# Substitutions in a minibinder against a bacterial TIGR00725 family protein

Target sequence: MHNKIYIGVIGANHCSKQVAKLAYEVGQEIAKTGAILVCGGLGGVMEAACQGAKEQGGTTIGIIPGVKKEEANPYVDFPIVTGLGYARNILVVKNSQAVIALPGKYGTLSEIAFCLNFKIPLISLSNWKIKGMLKAKTPVAAVKLALKKIK

Starting minibinder, 77 residues: QRYNKEMLENMSDDELFEAVLRFAKKMTALVLSGGGRDEIYDLAFNNDDAAVFLYLQAENGEDDEEAEELFKELLEQ

Computed backbone of the complex, before any changes:
């Protein structure tokens, strides 16, 4: 039971169809490995990734910034309320053995800071170039790299 | 307050990252020590780097409603 791998997914609550497709595929690939998907549990990237994971029979955990479980997207199996608001992603990162970030306007600067604080691998699917993050070009590559860096 | 929106839009990647890292360290320590919503909210008003962190959260669209509202509140100081 405690040997399950937790892979975090971080990205925008609103995203383009192209980014949503990438997130969906990341969710599928996480589920195919038997890892548990952890995310913020809301819309956009988070919802698309959860949907992809559920399509492949995976398990999804949504760590919610508010206090109502009903805020979670419909593809979250286990909504967890926190009330931490803008600080919620600390818990997403802390409960992940690796984190995959989807493309965004400023990439993943906040997530890089949290991952550095916790020494958790961050894999980015964006072209953003910040020291300390690992890059992948595809969802399959991102999940394989995440598993490779987990120790 | 130290930052306005124009300043944030013109910051280099290194400047943004340094500010975010400073604030993220304080926020992480607070949460892990058992700080709740009130303490996390107060942290934003007591740290100039919060404006950078919240700006990036809003621009990435992660928790944009709360982050955007708090960011606007900080700019009004």
């Amino acid at each position: 039971m405690h040997n399950k791998i937790y892979i975090g997914v971080i990205g925008a609550n609103h995203c383009s169809k192209q980014v949503a497709k990438l997130a969906y595929e990341v969710g599928q690939e996480i589920a195919k490995t038997g890892a548990i998907l952890v995310c913020g549990g809301l819309g956009g990237v988070m919802e698309a990734a959860c949907q992809g994971a559920k399509e492949q029979g995976g398990t999804t955990i949504g760590i919610i910034p508010g206090v109502k479980k009903e805020e979670a997207n419909p593809y979250v199996d286990f909504p967890i309320v926190t009330g931490l608001g803008y600080a919620r992603n600390i818990l997403v990162v802390k409960n992940s053995q690796a984190v995959i970030a989807l493309p965004g306007k400023y990439g993943t600067l906040s997530e890089i800071a949290f991952c550095l604080n916790f020494k958790i691998p961050l894999i980015s699917l964006s072209n953003w170039k910040i020291k300390g993050m690992l890059k992948a070009k595809t969802p399959v590559a991102a999940v394989k790299l995440a598993l490779k860096k987990i120790k | 307050q130290r930052y306005n929106k124009e300043m944030l839009e013109n910051m280099s990647d290194d400047e943004l990252f340094e500010a975010v890292l400073r604030f993220a360290k304080k926020m992480t320590a607070l949460v892990l020590s058992g700080g709740g919503r009130d303490e996390i909210y107060d942290l934003a008003f007591n740290n100039d780097d919060a404006a950078v962190f919240l700006y990036l959260q809003a621009e990435n669209g992660e928790d944009d409603e709360e982050a955007e509202e708090l960011f606007k509140e900080l700019l009004e100081q």

The site on the TIGR00725 family protein was largely helical and nonpolar. Binder helix 2 ran from target W128 and I130, across L109, A113 and F114, to I90 and F118. Helices 3 to 5 gathered around target Y86, while the end of helix 4 and the next loop made polar contacts near target K105 and N13. All structures and binding changes described here were computed, and none was measured.

Each variant was made from, and compared with, the best design so far, termed the baseline. Substitutions always refer to the binder.

## G35→L

Binder G35, in a loop, only grazed target L84. Variant G35→L was predicted to preserve affinity, and the baseline was kept. Leucine also made only marginal contact with L84, suggesting that the added side chain found little surface to bury.

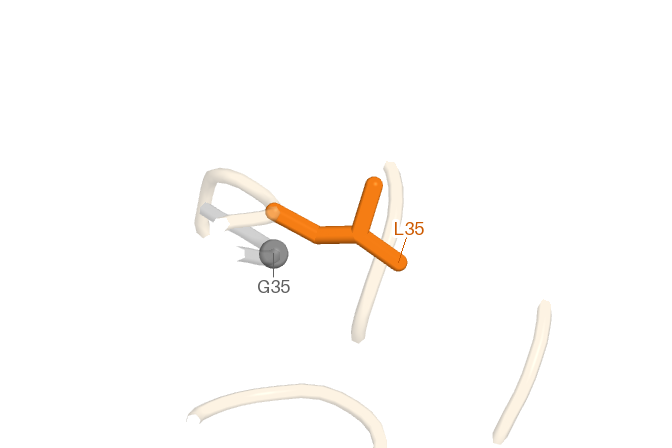
G35→L, with the old residue in gray and the new in orange; target residues, blue in close-ups, are too distant to be drawn here. These views use one predicted model apiece and draw its polar contacts as dashes; some don't hold up in repeat predictions, and the text doesn't count them.

## V31→Y

Binder V31, in helix 2, packed against target I90. The modelled effect of V31→Y was unfavorable. The tyrosine could not be placed reliably, so crowding by its much larger ring remained only a possible explanation.

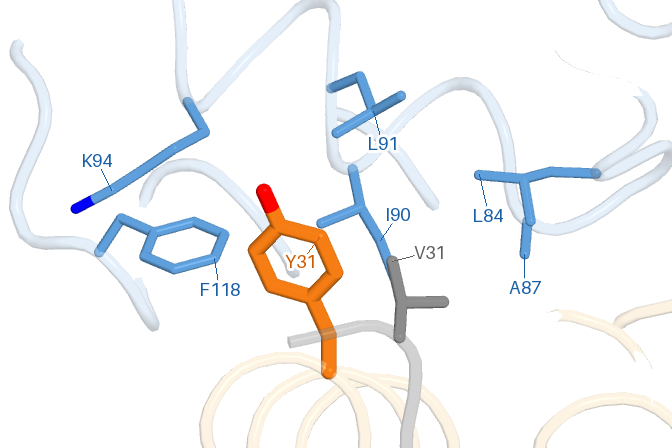
V31→Y beside target A87, I90, L91 and F118.

## T28→S

Binder T28, in helix 2, rested on target F118. The predicted effect of T28→S on affinity was beneficial, and the variant became the baseline. Serine kept the F118 contact. It retains threonine's hydroxyl without the methyl group, which may have let the helix settle more easily against the target.

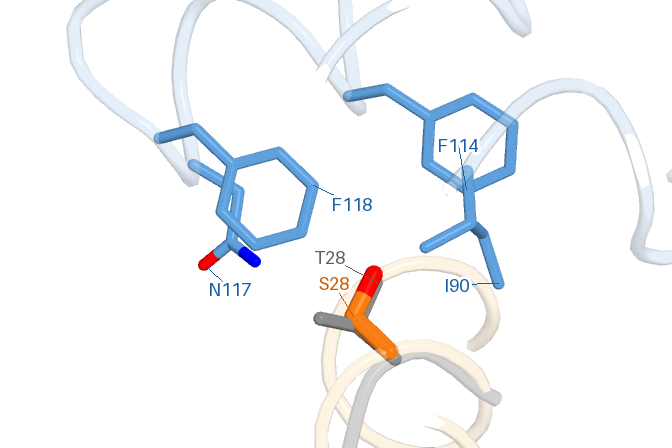
T28→S with target I90, F114, N117 and F118.

## V31→Y in the S28 background

Binder V31, the partner of target I90, was again replaced by tyrosine, now with serine one helical turn away. The model indicated greatly impaired binding. Again there was no reliable pose to interpret, but the two results suggested that this position suited a compact side chain.

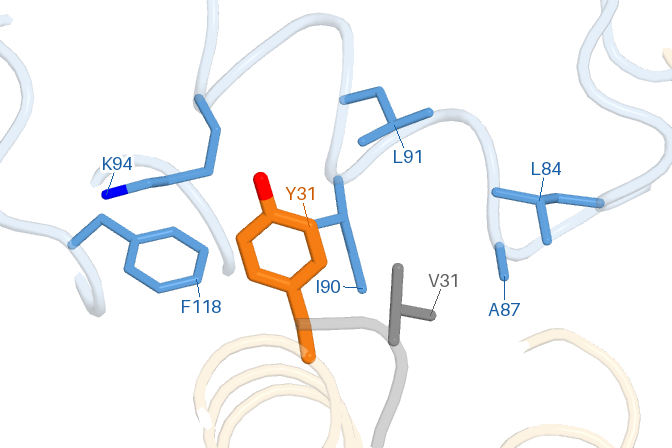
V31→Y among target L84, I90, K94 and F118.

## F53→S/L56→F

In binder helix 4, F53 packed against target Y86, S110 and F114, and L56 against Y106 and L109. Relative to the baseline, F53→S/L56→F was predicted to make a much poorer binder. Neither new residue could be positioned with confidence. Losing an aromatic ring that bridged two target rings was a plausible cost, though inseparable from the added bulk at position 56.

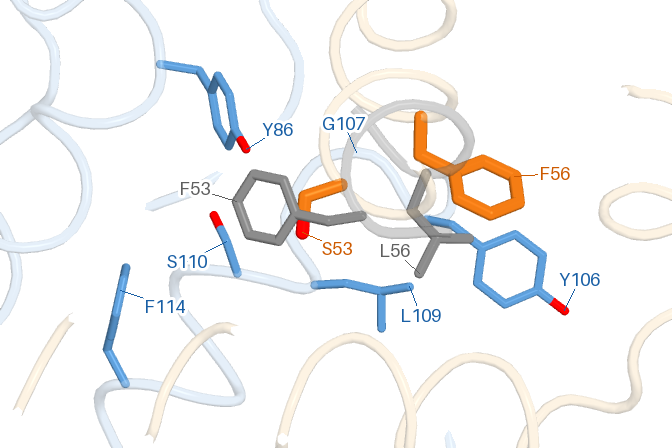
F53→S/L56→F with target Y86, Y106, L109, S110 and F114.

## L56→F/E68→I

Binder L56 lay against target Y106 and L109, whereas E68, in helix 5, had no persistent partner. Applied to the baseline, L56→F/E68→I disfavored binding in the model. F56 kept leucine's partners and I68 remained unengaged, but binder I40 lost its backbone hydrogen bond to target Y86. The larger ring may have shifted the binder, although a cost from I68 could not be excluded.

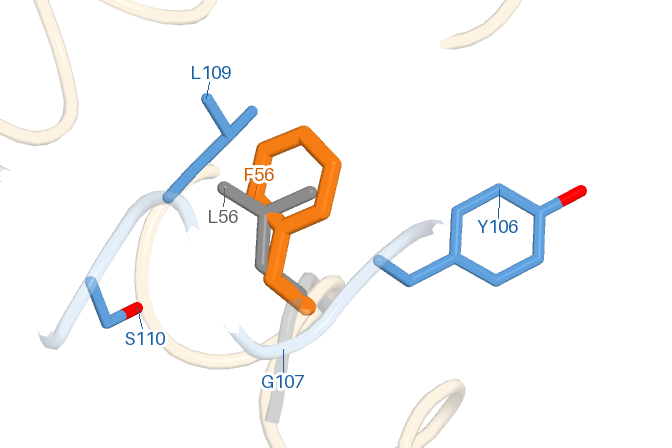
L56→F with target Y106, G107, L109 and S110.

## L16→I/R37→M

Binder L16 lightly touched target Y106 and L109, and R37, in helix 3, skimmed G83 and G85. Variant L16→I/R37→M was predicted to lower affinity. M37 packed against target L84 and I16 stayed marginal, while binder F17 lost contact with target I112 and A113. A β-branched residue at position 16 may have disturbed the neighboring packing in helix 2.

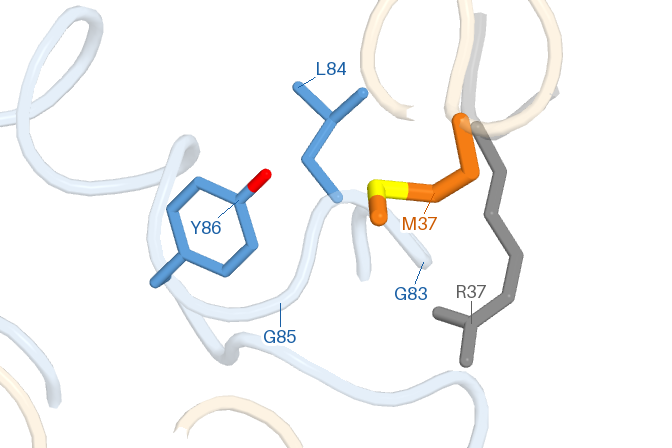
R37→M near target G83, L84, G85 and Y86.

## L21→I/F53→Y

Binder L21 contacted target A113, and F53 sat among Y86, S110 and F114. The computed effect of L21→I/F53→Y was unfavorable. Both new residues kept these partners, and Y53 added a hydrogen bond to the Y86 backbone, while binder F17 lost target A113. The bond may not have repaid the cost of burying a hydroxyl, or isoleucine may have fitted the helix less well.

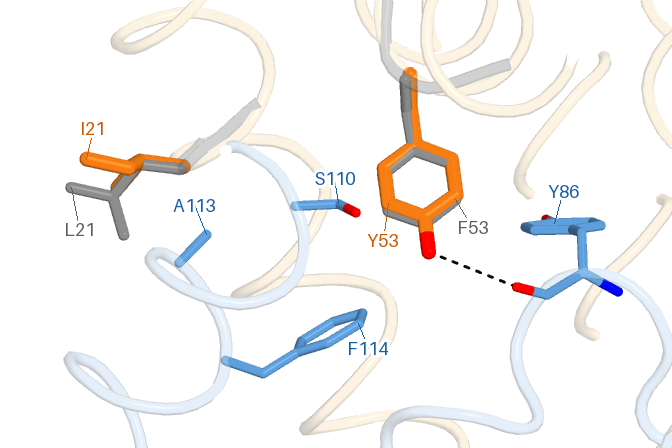
L21→I/F53→Y with target Y86, S110, A113 and F114.

## R2→K/L56→V

Binder R2 made no lasting target contact, while L56 touched target Y106 and L109. The expected effect of R2→K/L56→V on affinity was beneficial, and both substitutions joined S28 in the baseline.

V56 packed against L109 alone, while neighboring binder Y55 gained packing and a hydrogen bond with target Y106. Binder S28 also gained a hydrogen bond to target N117. Because K2 remained unengaged, a better fit around the smaller valine was the likelier explanation, although it was not tested alone.

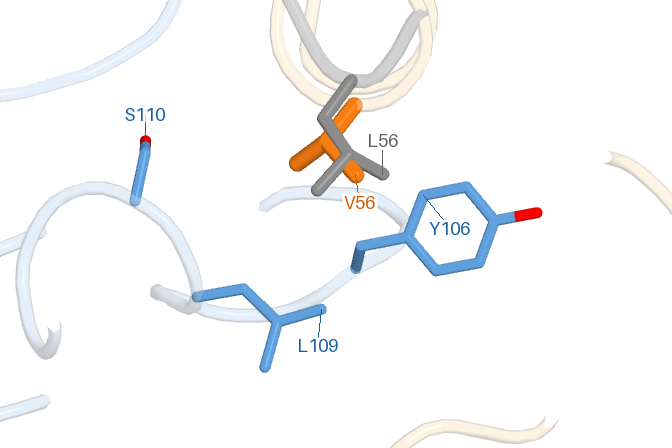
L56→V with target Y106, L109 and S110.

## K25→T/Y55→S

Binder K25 brushed target N117, and Y55 both packed against and hydrogen-bonded to Y106. The model indicated strongly impaired binding for K25→T/Y55→S. T25 formed a hydrogen bond to N117, but S55 had no stable partner, and binder N60 and G61 lost backbone bonds with target Y106 and N13. Removing the tyrosine ring may have loosened this whole end of helix 4.

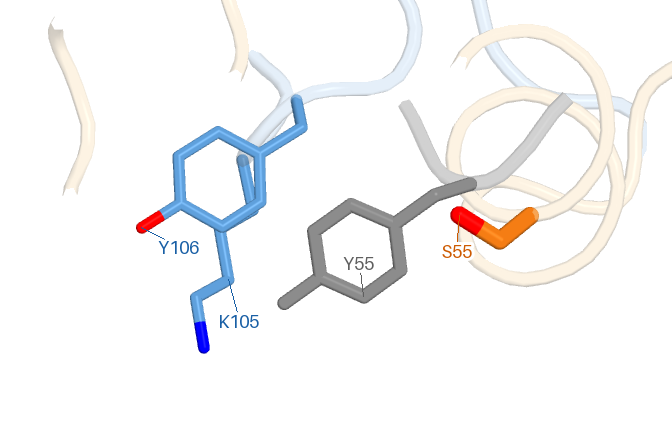
Y55→S beside target K105 and Y106.

## I40→V/E62→M

Binder I40 packed against target Y86 and A87, with a backbone hydrogen bond to Y86, and loop residue E62 lay near the like-charged target E111. I40→V/E62→M gave a poorer predicted binder than the baseline. V40 kept isoleucine's contacts, and M62 removed the charge pairing without finding a partner. The contacts did not explain the decline.

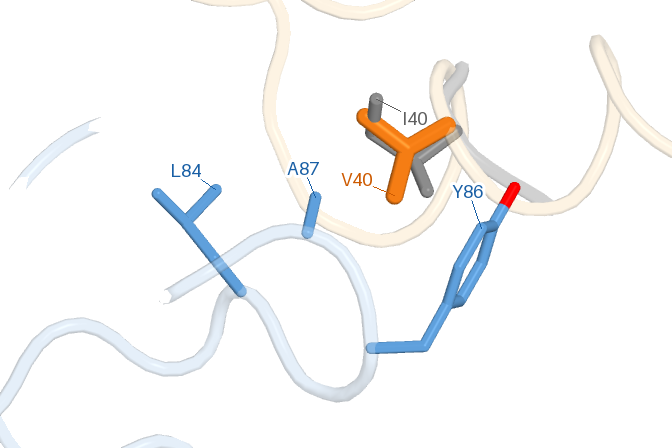
I40→V with target L84, Y86 and A87.

## D13→I/F17→L

In binder helix 2, D13 only just reached target Y106 and I130, while F17 covered L109, I112 and A113. Applied to the baseline, D13→I/F17→L was binding-neutral in the model and was not retained. I13 packed against target Y106, W128 and I130, whereas L17 kept only L109. Nonpolar contact appeared to have been redistributed without a net gain.

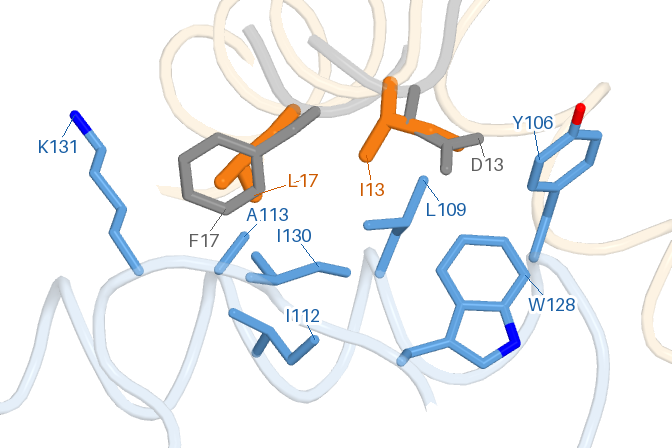
D13→I/F17→L with target Y106, L109, I112, W128 and I130.

## L16→I/N60→I

Binder L16 leaned on target Y106, while N60 packed against G104 and Y106 and hydrogen-bonded to the backbone of K105 and Y106. Variant L16→I/N60→I was predicted to lower affinity sharply. I16 kept its partner, but I60 touched only target G107, and binder Y55 lost its hydrogen bond to Y106. Isoleucine cannot replace an amide's hydrogen bonds, which probably contributed to the loss.

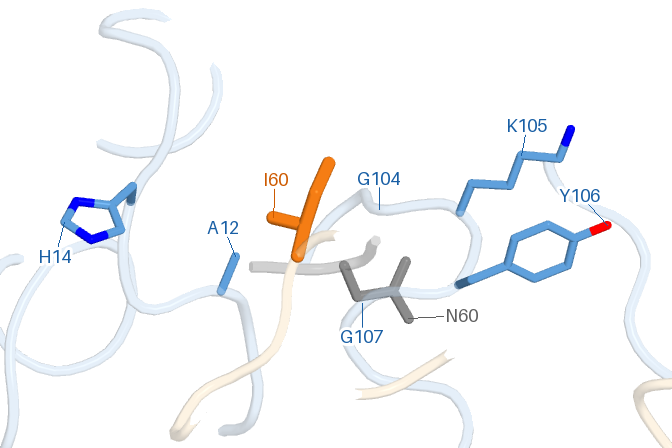
N60→I with target G104, K105, Y106 and G107.

## S28→M/N60→F

Binder S28 hydrogen-bonded to target N117 and touched F118, and N60 held the backbone of K105 and Y106. The modelled effect of S28→M/N60→F was highly unfavorable. M28 spread across target I90, F114, N117 and F118, and F60 lay against Y106, but both positions lost their hydrogen bonds. Nonpolar bulk apparently could not replace these, though the share of each substitution was unresolved.

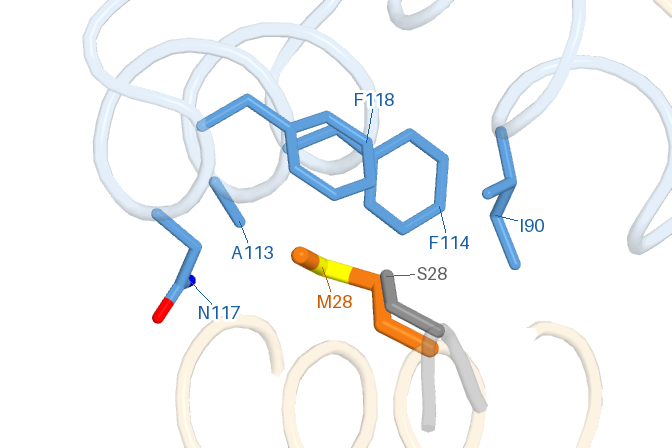
S28→M with target I90, F114, N117 and F118.

## G61→M/E66→S

Binder G61 shared a backbone-to-backbone hydrogen bond with target N13, while E66 had no regular partner in this baseline. The predicted effect of G61→M/E66→S on affinity was severely detrimental. Neither new residue held a target contact, and the N13 bond disappeared. Glycine permits backbone angles that other residues resist, so methionine may have reshaped the loop.

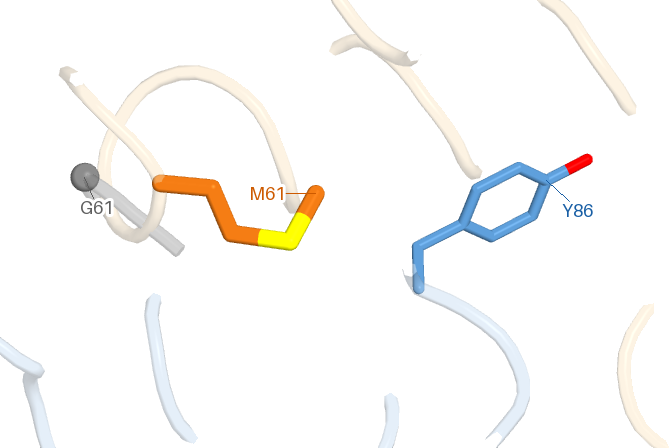
G61→M near target Y86, with the old binder laid onto the new pose.

## V20→I/L70→Y

Binder V20 packed against target L109 and S110, and L70, in helix 5, against Y86. The model reported greatly impaired binding for V20→I/L70→Y. I20 kept both partners, but Y70 and binder F23 lost Y86, and binder M27 lost target F114. Either enlargement could have displaced the closely packed helices.

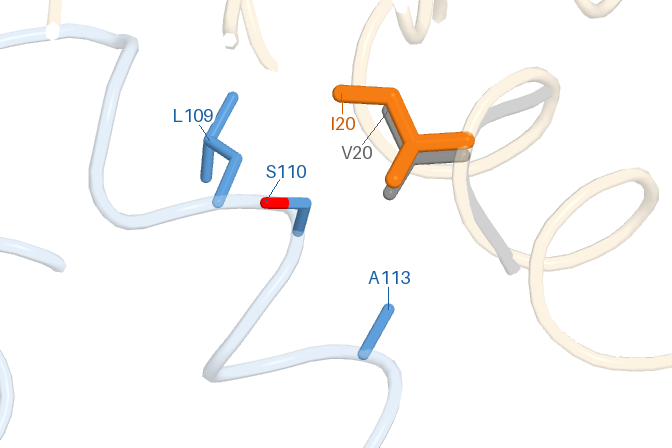
V20→I with target L109, S110 and A113.

## L54→Q/E59→R

In binder helix 4, L54 touched target Y86, while E59 formed a salt bridge with K105 and packed against Y106. Relative to the baseline, L54→Q/E59→R was expected to make a far poorer binder. Q54 lost Y86, and R59 retained only Y106. Replacing the acidic partner of a lysine with a positive charge was a likely cost, although the glutamine may also have contributed.

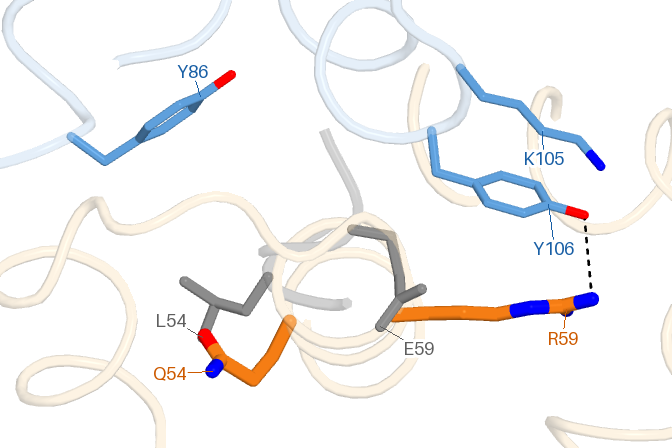
L54→Q/E59→R with target Y86, K105 and Y106.

## D13→I/L54→Y

Binder D13 made glancing contact with target Y106 and I130, and L54 rested on Y86. Applied to the baseline, D13→I/L54→Y favored binding in the model, and both substitutions were retained.

I13 packed against target Y106, L109, W128 and I130, a nonpolar patch plausibly better suited to isoleucine than to a carboxylate. Binder L21 and K25 gained packing with target L116 and N117, respectively. Y54 had no persistent target contact, but an indirect contribution remained possible.

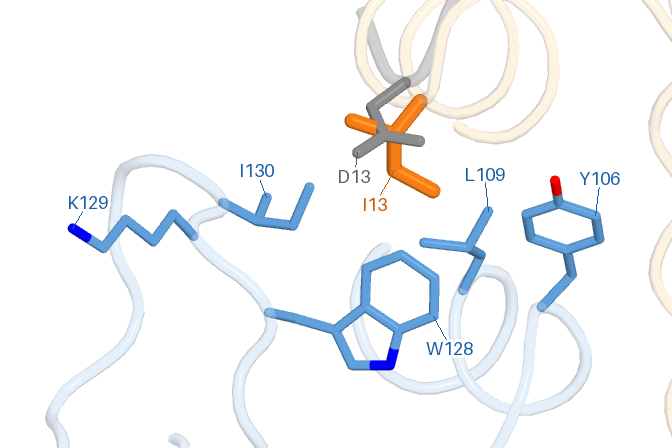
D13→I with target Y106, L109, W128 and I130.

## F17→L

Binder F17 now spanned target L109, I112, A113, L116 and I130. Variant F17→L was predicted to preserve affinity, and the baseline was unchanged. L17 kept only L109 and A113, suggesting that a smaller hydrophobic residue sufficed. This also cast doubt on the idea that F17→L had simply masked a benefit of D13→I when the two were paired.

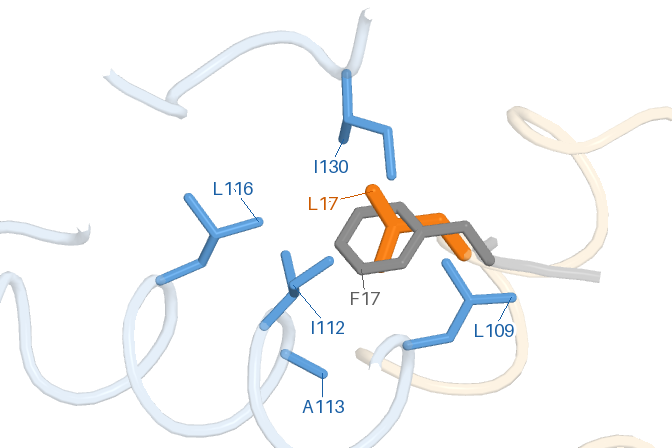
F17→L with target L109, I112, A113, L116 and I130.

## R2→K/D13→I/T28→S/L54→Y/L56→V

The best design overall carried these five substitutions and was predicted to bind far better than the starting minibinder, with a confidently modelled interface.

Final sequence: QKYNKEMLENMSIDELFEAVLRFAKKMSALVLSGGGRDEIYDLAFNNDDAAVFYYVQAENGEDDEEAEELFKELLEQ

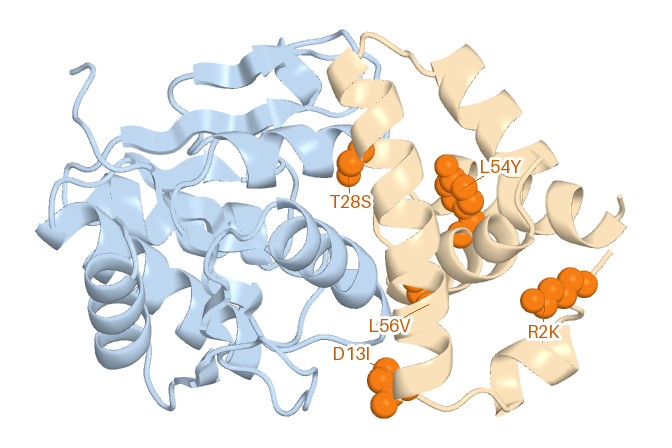
The final complex, with the target in pale blue, the binder in pale orange and the side chains that differ from the start as orange spheres.

## What the predictions favored

The predictions favored a mostly nonpolar face on binder helix 2. I13 met the target patch around W128 and I130, and either phenylalanine or leucine served at position 17. Binder L16, V20, L21, A24, M27 and L32 continued this face toward target F118. Near target I90 and F118, compact residues were preferred: serine over threonine at position 28, and valine over tyrosine at 31.

On binder helix 4, the favored arrangement placed F53 between target Y86 and F114, a small hydrophobic residue at 56 against L109, and acidic E59 beside K105. Binder Q57 hydrogen-bonded to target Y86 and S110 in the final model. The predictions also supported keeping binder Y55, N60 and G61, although their earlier hydrogen bonds were not evident in that model.

Changes to avoid included large rings at binder positions 31, 56 and 70, serine in place of the rings at 53 or 55, charge reversal at 59, and hydrophobic replacements at 60 or 61. Except at position 31, these cautions rested on paired substitutions. An added contact or hydrogen bond did not by itself ensure better predicted binding.